Side-chain substitutions in a minibinder against 16 kDa phloem protein 1

Target, from Brassicaceae: MAVGILEVSLISGKGLKRSDFLGKIDPYVEIQYKGQTRKSSVAKEDGGRNPTWNDKLKWRAEFPGSGADYKLIVKVMDHDTFSSDDFIGEATVHVKELLEMGVEKGTAELRPTKYNIVDSDLSFVGELLIGVSYSLLQDRGMDGEQFGGWKHSQVD

Starting minibinder: QELSAEEFRDAFVEILSRYGIPDYGELRELFRRYLRTRDPEERRRLNRALLEFLEEYRRRHAQ

Computed backbone of the complex, before any changes:
């Protein structure tokens, strides 16, 4: 079992809308990984249709982890000061191969990619630009002073 | 064999998040009818049609 940091770079959104009426929205993103949820900041600029967040969200990630699914459940929400927040839509980002590569090589990344956001009727309601990275936490067998005595004494 | 409405939505969200699929309009129309129907025979027919769509998409994009 390896442990590392799974980081989502939530960069921006484009064409976001609620399937109701066209109005201003205050979008934020709620991302769940293996039952743990993180939330982005709320975007309030430009009526919320094309937000820029540039937020980073982080989880401690084990590999192999519990369960079989290695996916980010990405939900776009519309924040409302006076009532409950409304669901805009969702996407799924699979990260199993990223984790496999990251554990093998110490780090791995998925470059920022556009993901479609769909509502409960499977209507497209915008897209998000998301990057994902994984960095293996130093556990053992990494370079450093973990076995400094005997390892230090033999340098060629 | 039979999936719930929630299970269908989750499966199709996975596919649609990454792929712009040309026959998406047909899928969306079938799913809407499945959600609205109160006729048990129509519901079973639509369930089977949605499963066939899902299996076809997974076969084309399987890894």
């Amino acid at each position: 079992m390896a442990v590392g940091i799974l980081e989502v770079s939530l960069i921006s959104g484009k064409g976001l809308k609620r399937s109701d009426f066209l109005g201003k929205i205050d979008p934020y993103v709620e991302i769940q990984y293996k039952g743990q949820t993180r939330k982005s900041s709320v975007a309030k600029e430009d009526g919320g249709r094309n937000p820029t967040w540039n937020d980073k969200l982080k989880w401690r990630a084990e590999f192999p982890g519990s369960g079989a699914d290695y996916k980010l459940i990405v939900k776009v929400m519309d924040h409302d000061t006076f009532s409950s927040d409304d669901f805009i839509g969702e996407a799924t980002v699979h990260v199993k191969e990223l984790l496999e590569m990251g554990v093998e090589k110490g780090t791995a990344e998925l470059r920022p990619t556009k993901y479609n956001i769909v509502d409960s009727d499977l209507s497209f309601v915008g897209e998000l630009l998301i990057g994902v990275s994984y960095s293996l936490l130093q556990d053992r067998g990494m370079d450093g002073e973990q076995f400094g005595g005997w390892k230090h004494s033999q340098v060629d | 064999q039979e999936l719930s409405a929630e299970e269908f939505r989750d499966a199709f969200v996975e596919i649609l998040s990454r792929y712009g699929i040309p026959d998406y309009g047909e899928l969306r129309e079938l799913f809407r009818r499945y959600l609205r129907t109160r006729d048990p025979e129509e519901r079973r027919r639509l369930n089977r049609a949605l499963l066939e769509f899902l299996e076809e998409y997974r076969r084309r994009h399987a890894q």

The site comprised target strands bearing Glu90 to His94 and Thr113 to Asp119, and a loop from Ser120 to Phe124. Binder helix 1 lay against the strands, and both it and helix 2 met the loop at Leu122. Below, positions up to 63 belong to the binder and higher numbers to the target. All structures and binding effects described here were computed, not measured.

1. The substitution p.Arg28Ile left the ranking essentially unchanged. In helix 2, arginine's hydrogen bond to Ser123 gave way to isoleucine resting against Leu122, which Leu27 no longer touched. Arg32 took over the bond to Ser123, perhaps compensating. The starting design remained the current lead.

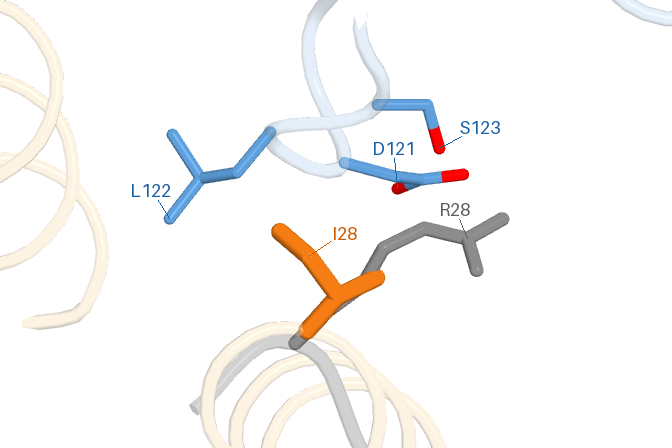
The p.Arg28Ile site, with the old side chain in gray, the new in orange, and target Asp121, Leu122 and Ser123 in blue. Each close-up shows one of several predicted models, with close polar atoms joined by dashes; only those that persist from model to model count as bonds in the text.

2. With p.Arg9Trp/p.Tyr24Ala came a large predicted loss. Arg9 in helix 1 had formed a salt bridge with Glu90, while Tyr24 in helix 2 had covered Leu122 and Phe124 and hydrogen-bonded to their backbone. The variant could not be placed reliably, and neither substitution could be blamed alone.

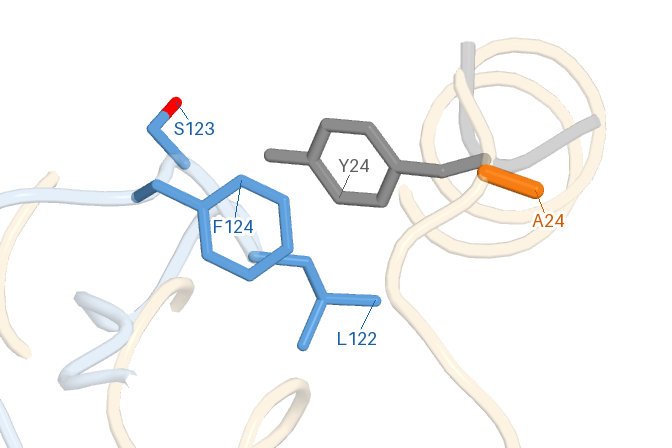
The p.Tyr24Ala site, overlaid on the earlier pose, with target Leu122, Ser123 and Phe124.

3. The pair p.Val13Phe/p.Arg32Tyr ranked far lower. Val13 in helix 1 had nestled against Glu90, Ala91 and Val118, whereas Arg32 in helix 2 had only grazed Asp121. No dependable binding arrangement emerged, possibly because phenylalanine overfilled the space that held valine.

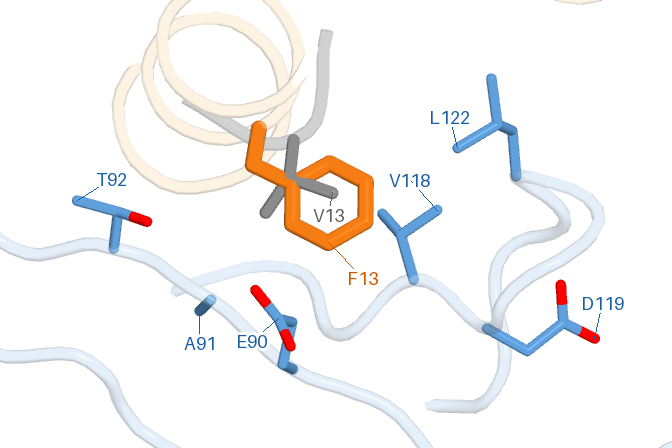
The p.Val13Phe site near target Glu90, Ala91 and Val118.

4. No appreciable change was predicted for p.Glu14Asp/p.Tyr24Arg. Shortening residue 14 in helix 1 removed its salt bridge with Lys71 and contact with Thr92 but added a hydrogen bond to His94. Arg24 kept none of tyrosine's loop contacts. Either these were dispensable or the substitutions offset each other.

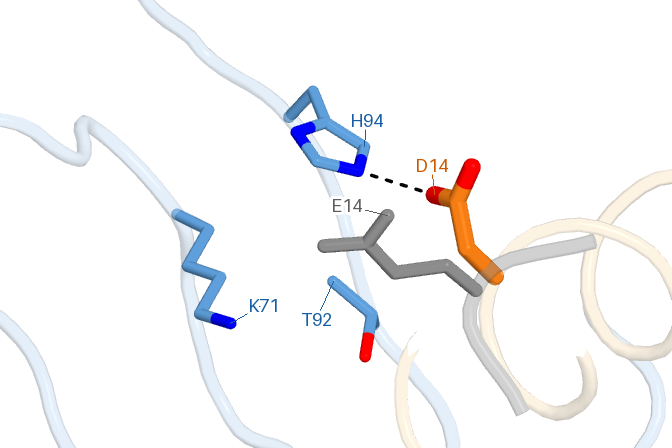
The p.Glu14Asp site with target Lys71, Thr92 and His94.

5. The variant p.Val13Phe/p.Phe31Leu was predicted to bind much more weakly. Phe31 in helix 2 had leaned on Leu122, but the new contacts could not be assigned with confidence. The recurrence of Phe13 suggested crowding against the strands, although that substitution was never tested alone.

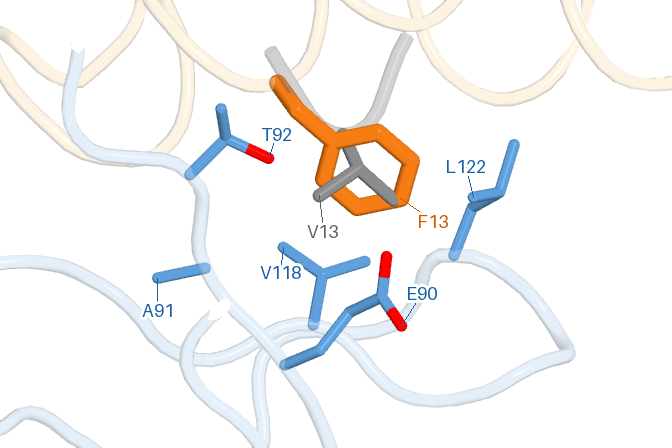
The p.Val13Phe site beside target Ala91, Val118 and Leu122.

6. A large predicted gain followed p.Glu14Ser/p.Gly20Arg. Serine exchanged the Lys71 salt bridge for a hydrogen bond to His94, which suited its short hydroxyl side chain. Arg20, in a binder loop, reached Phe124 where glycine had made no lasting contact, while Tyr24 lost its bond to the Phe124 backbone. Either substitution could have been responsible, and both entered the current lead.

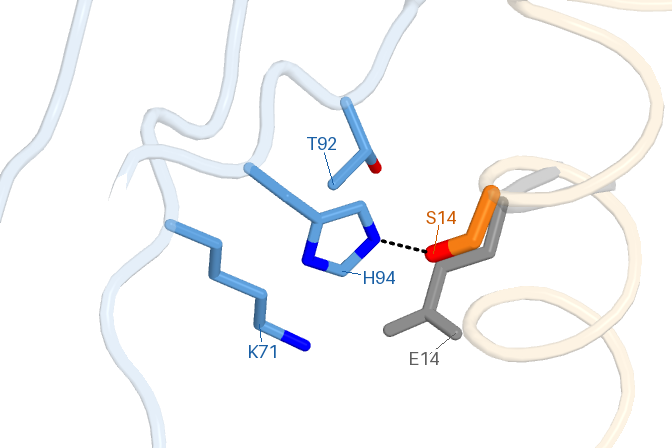
The p.Glu14Ser site with target Lys71, Thr92 and His94.

7. The combination p.Ser14Glu/p.Arg20Pro underperformed the current lead in silico. Glutamate recovered the Lys71 salt bridge but gave up the His94 hydrogen bond, and proline did not engage Phe124. The restored charge pair apparently could not make up for these changes.

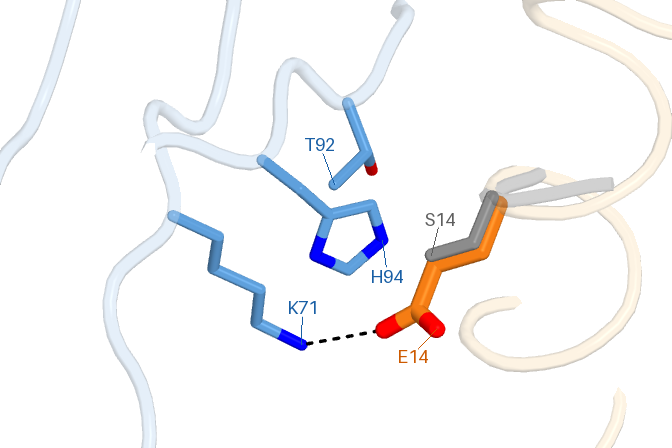
The p.Ser14Glu site with target Lys71, Thr92 and His94.

8. Together, p.Arg9Tyr/p.Leu35Lys were expected to enhance affinity. In the current lead, both positions had merely brushed the target. Tyr9 spread its ring across Glu90, Asp119, Ser120 and Leu122 and hydrogen-bonded to the Val118 backbone. Lys35 in helix 2 paired its positive charge with Asp121 and bonded to the Ser120 backbone, while Tyr24 regained its Phe124 bond. Both substitutions were carried forward, their separate contributions unknown.

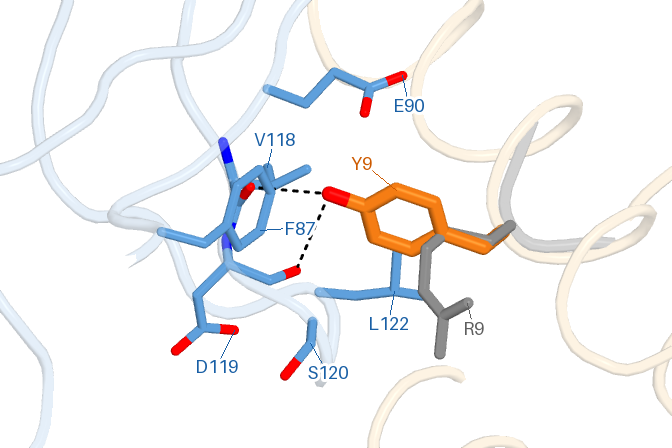
The p.Arg9Tyr site among target Glu90, Val118, Asp119, Ser120 and Leu122.

9. The p.Leu27Thr variant ranked level with the current lead and was not retained. This helix 2 position lost contact with Leu122, and Tyr24 again lost its Phe124 bond, suggesting that neither interaction mattered much.

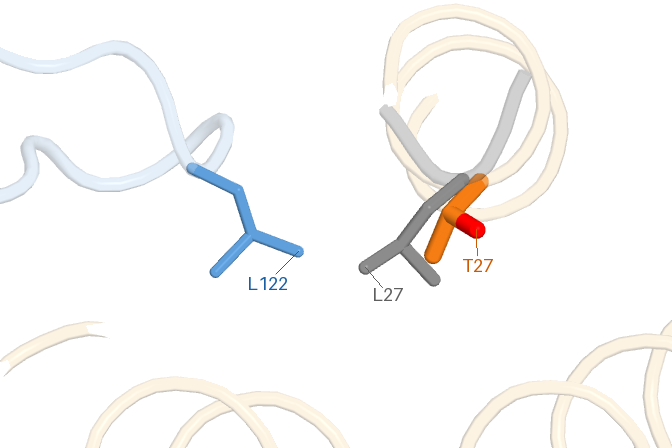
The p.Leu27Thr site beside target Leu122.

10. Predicted binding held steady with p.Asp10Val/p.Phe31Tyr. Valine removed a helix 1 negative charge close to the similarly charged Glu90 and only skimmed Lys71. Tyrosine preserved the ring contacts with Asp121 and Leu122. Relieving the repulsion brought no evident benefit in this pairing, and neither substitution was kept.

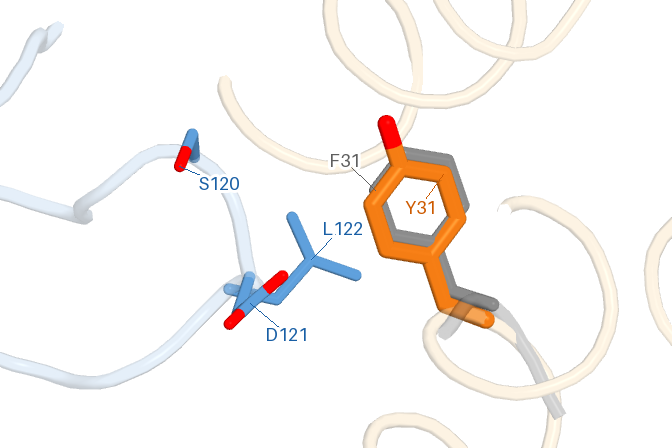
The p.Phe31Tyr site with target Ser120, Asp121 and Leu122.

11. The pair p.Phe12Leu/p.Leu16Gln was expected to reduce affinity sharply. In helix 1, the smaller Leu12 scarcely reached Leu122. Gln16 retained the backbone bond to Asn116 and contact with Val118 but let go of Leu122 and Phe124, and Tyr9 lost its Val118 bond. Poorer burial of the loop's hydrophobic side chains was a likely cause.

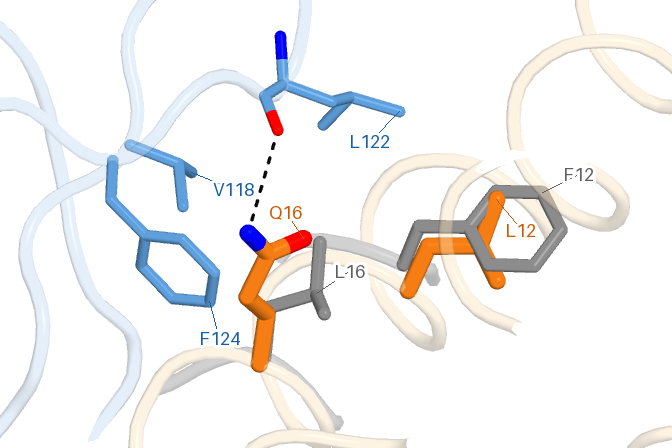
The p.Phe12Leu/p.Leu16Gln sites with target Val118, Leu122 and Phe124.

12. A predicted loss accompanied p.Tyr9Arg/p.Arg20Pro. Arg9 formed a salt bridge with Glu90 but lacked tyrosine's contacts with Asp119, Leu122 and the Val118 backbone, while Pro20 gave up Phe124. As in trial 7, a salt bridge seemed insufficient, although the proline confounded both comparisons.

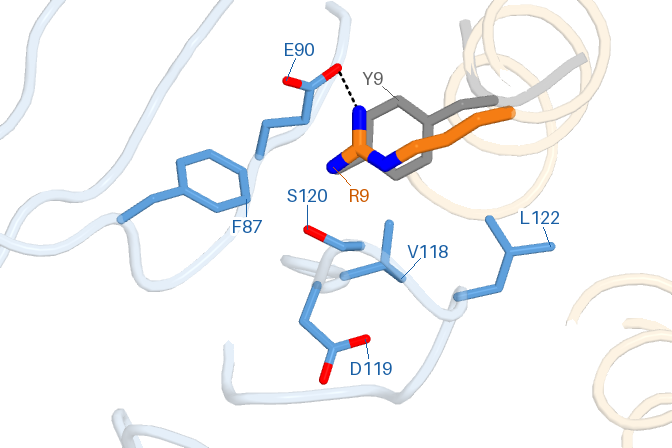
The p.Tyr9Arg site among target Glu90, Val118, Asp119 and Ser120.

13. The design bearing p.Phe12Trp/p.Phe31Asp ranked lower. Both new residues still touched Leu122, but position 31 lost Asp121, and a salt bridge between Arg32 and Asp121 disappeared. Replacing a ring with a carboxylate near that acidic residue was plausibly unfavorable, though tryptophan's bulk may also have contributed.

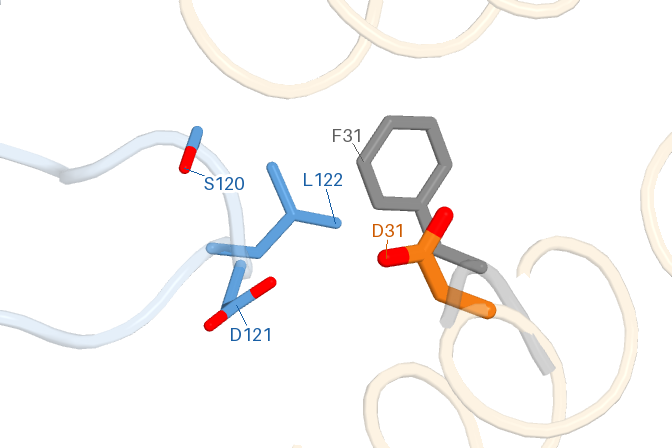
The p.Phe31Asp site with target Ser120, Asp121 and Leu122.

14. With p.Arg32Val alone, the binder was predicted to bind more tightly, and this variant became the current lead. Valine stayed against Asp121 without arginine's salt bridge. Arg28 gained a hydrogen bond to the Asp121 backbone, while Tyr24's bond to Phe124 and Leu27's contact with Leu122 lapsed. The smaller side chain may have let helix 2 settle better against the loop.

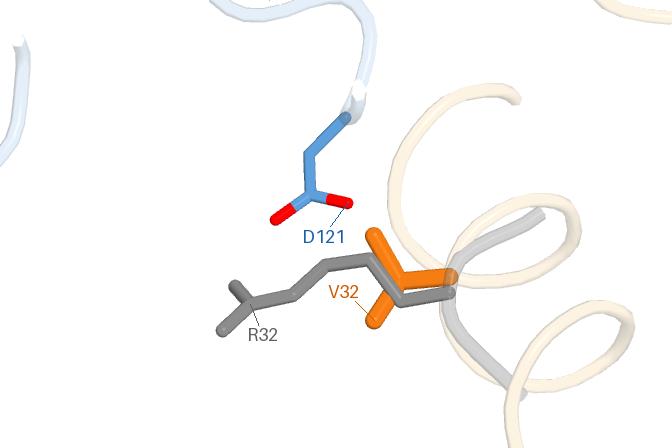
The p.Arg32Val site beside target Asp121.

15. In silico, p.Leu16Ile/p.Arg18Thr underperformed. Ile16, like glutamine before it, kept Asn116 and Val118 but lost Leu122 and Phe124, suggesting that leucine's shape mattered as well as its hydrophobicity. The shorter Thr18 in helix 1 retained Tyr115 but lost Thr113, offering another possible cause.

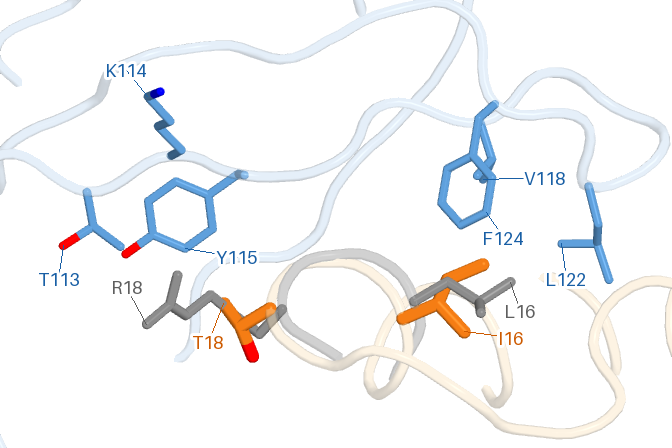
The p.Leu16Ile/p.Arg18Thr sites with target Thr113, Tyr115, Val118, Leu122 and Phe124.

16. The ranking hardly moved with p.Glu2Leu, which was not adopted. Neither side chain at this loop position near the binder's amino terminus made sustained contact with the target.

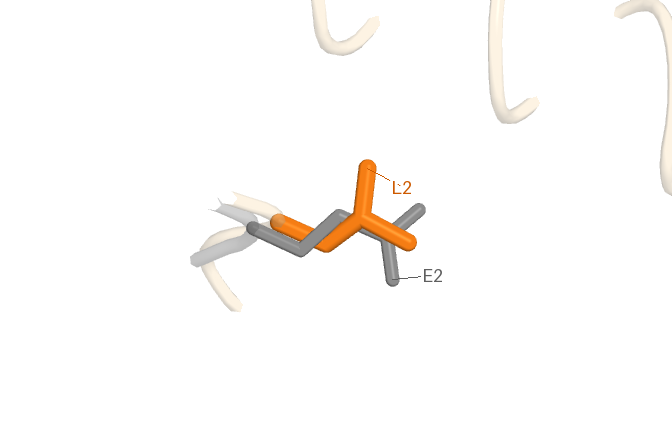
The p.Glu2Leu site, with no target residue close enough to draw.

17. For p.Val13Met/p.Phe31Tyr, the predicted loss was large. Both positions kept their partners, but Leu16 lost contact with Val118 and Arg28 lost its Asp121 backbone bond. Because Tyr31 had been tolerated in trial 10, the longer methionine was the likelier cause, perhaps wedging helix 1 away from the strands.

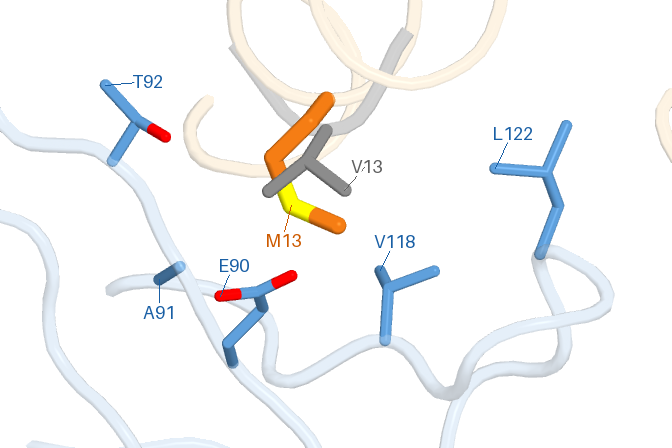
The p.Val13Met site near target Glu90, Ala91 and Val118.

18. The combination p.Tyr24Phe/p.Phe31Thr ranked much lower. Lacking the hydroxyl, Phe24 lost the Leu122 backbone bond and touched only Phe124. Thr31 left Asp121 and hardly reached Leu122, and Tyr9 lost its Val118 bond. Since trial 4 had shed Tyr24's contacts without a net penalty, removing the ring at position 31 may have mattered more.

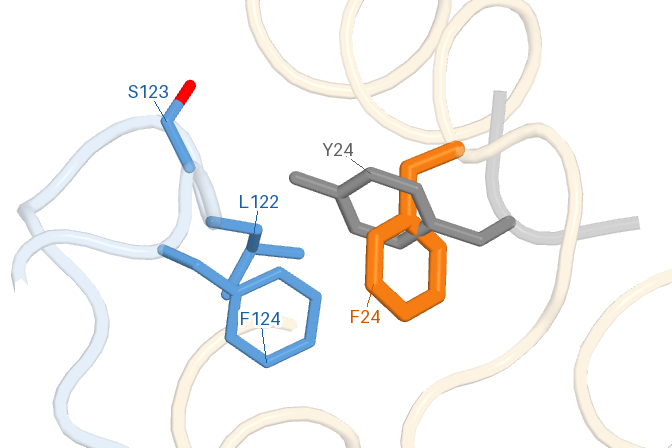
The p.Tyr24Phe site with target Leu122, Ser123 and Phe124.

19. Much weaker binding was predicted for p.Arg28Met/p.Lys35Ser. Methionine lay against Ser123 but did not reproduce arginine's hydrogen bonds to it and the Asp121 backbone. Ser35 fell short of Ser120 and Asp121, and Tyr9's Val118 bond was also lost. This acidic, polar stretch of loop appeared to favor long, positively charged donors.

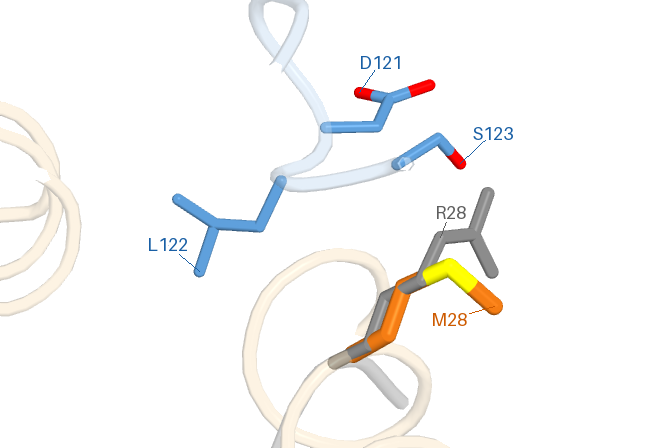
The p.Arg28Met site with target Asp121, Leu122 and Ser123.

The best design was that of trial 14, carrying p.Arg9Tyr/p.Glu14Ser/p.Gly20Arg/p.Arg32Val/p.Leu35Lys. It ranked far higher than the start, and its interface was modelled with confidence.

Final sequence: QELSAEEFYDAFVSILSRYRIPDYGELRELFVRYKRTRDPEERRRLNRALLEFLEEYRRRHAQ

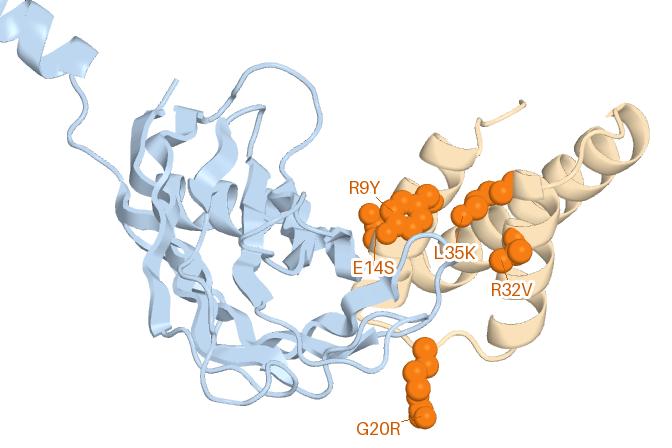
The final complex, with the target in pale blue, the binder in pale orange and side chains differing from the start as orange spheres.

Overall, the predictions favored close hydrophobic packing bordered by hydrogen bonds, although most evidence came from paired substitutions. Along the strands, they favored compact Val13 against Ala91 and Val118, Tyr9 reaching the target backbone, and small, polar Ser14 beside His94. Arg18 lay across Thr113 and Tyr115, and Ser17, never varied, bonded to Thr92 and Asn116. At the loop, they favored Leu16 and aromatic rings at positions 12 and 31 around Leu122, with less certain support for Tyr24. Basic Arg28 and Lys35 suited Ser120, Asp121 and Ser123, with valine preferred to arginine at position 32. Arg20 was carried along but was not among the final contacts. The changes to avoid were those associated with predicted losses: extra bulk at 13, polar or beta-branched replacements at 16, proline at 20, nonaromatic residues at 31, and joint removal of the positive charges at 28 and 35.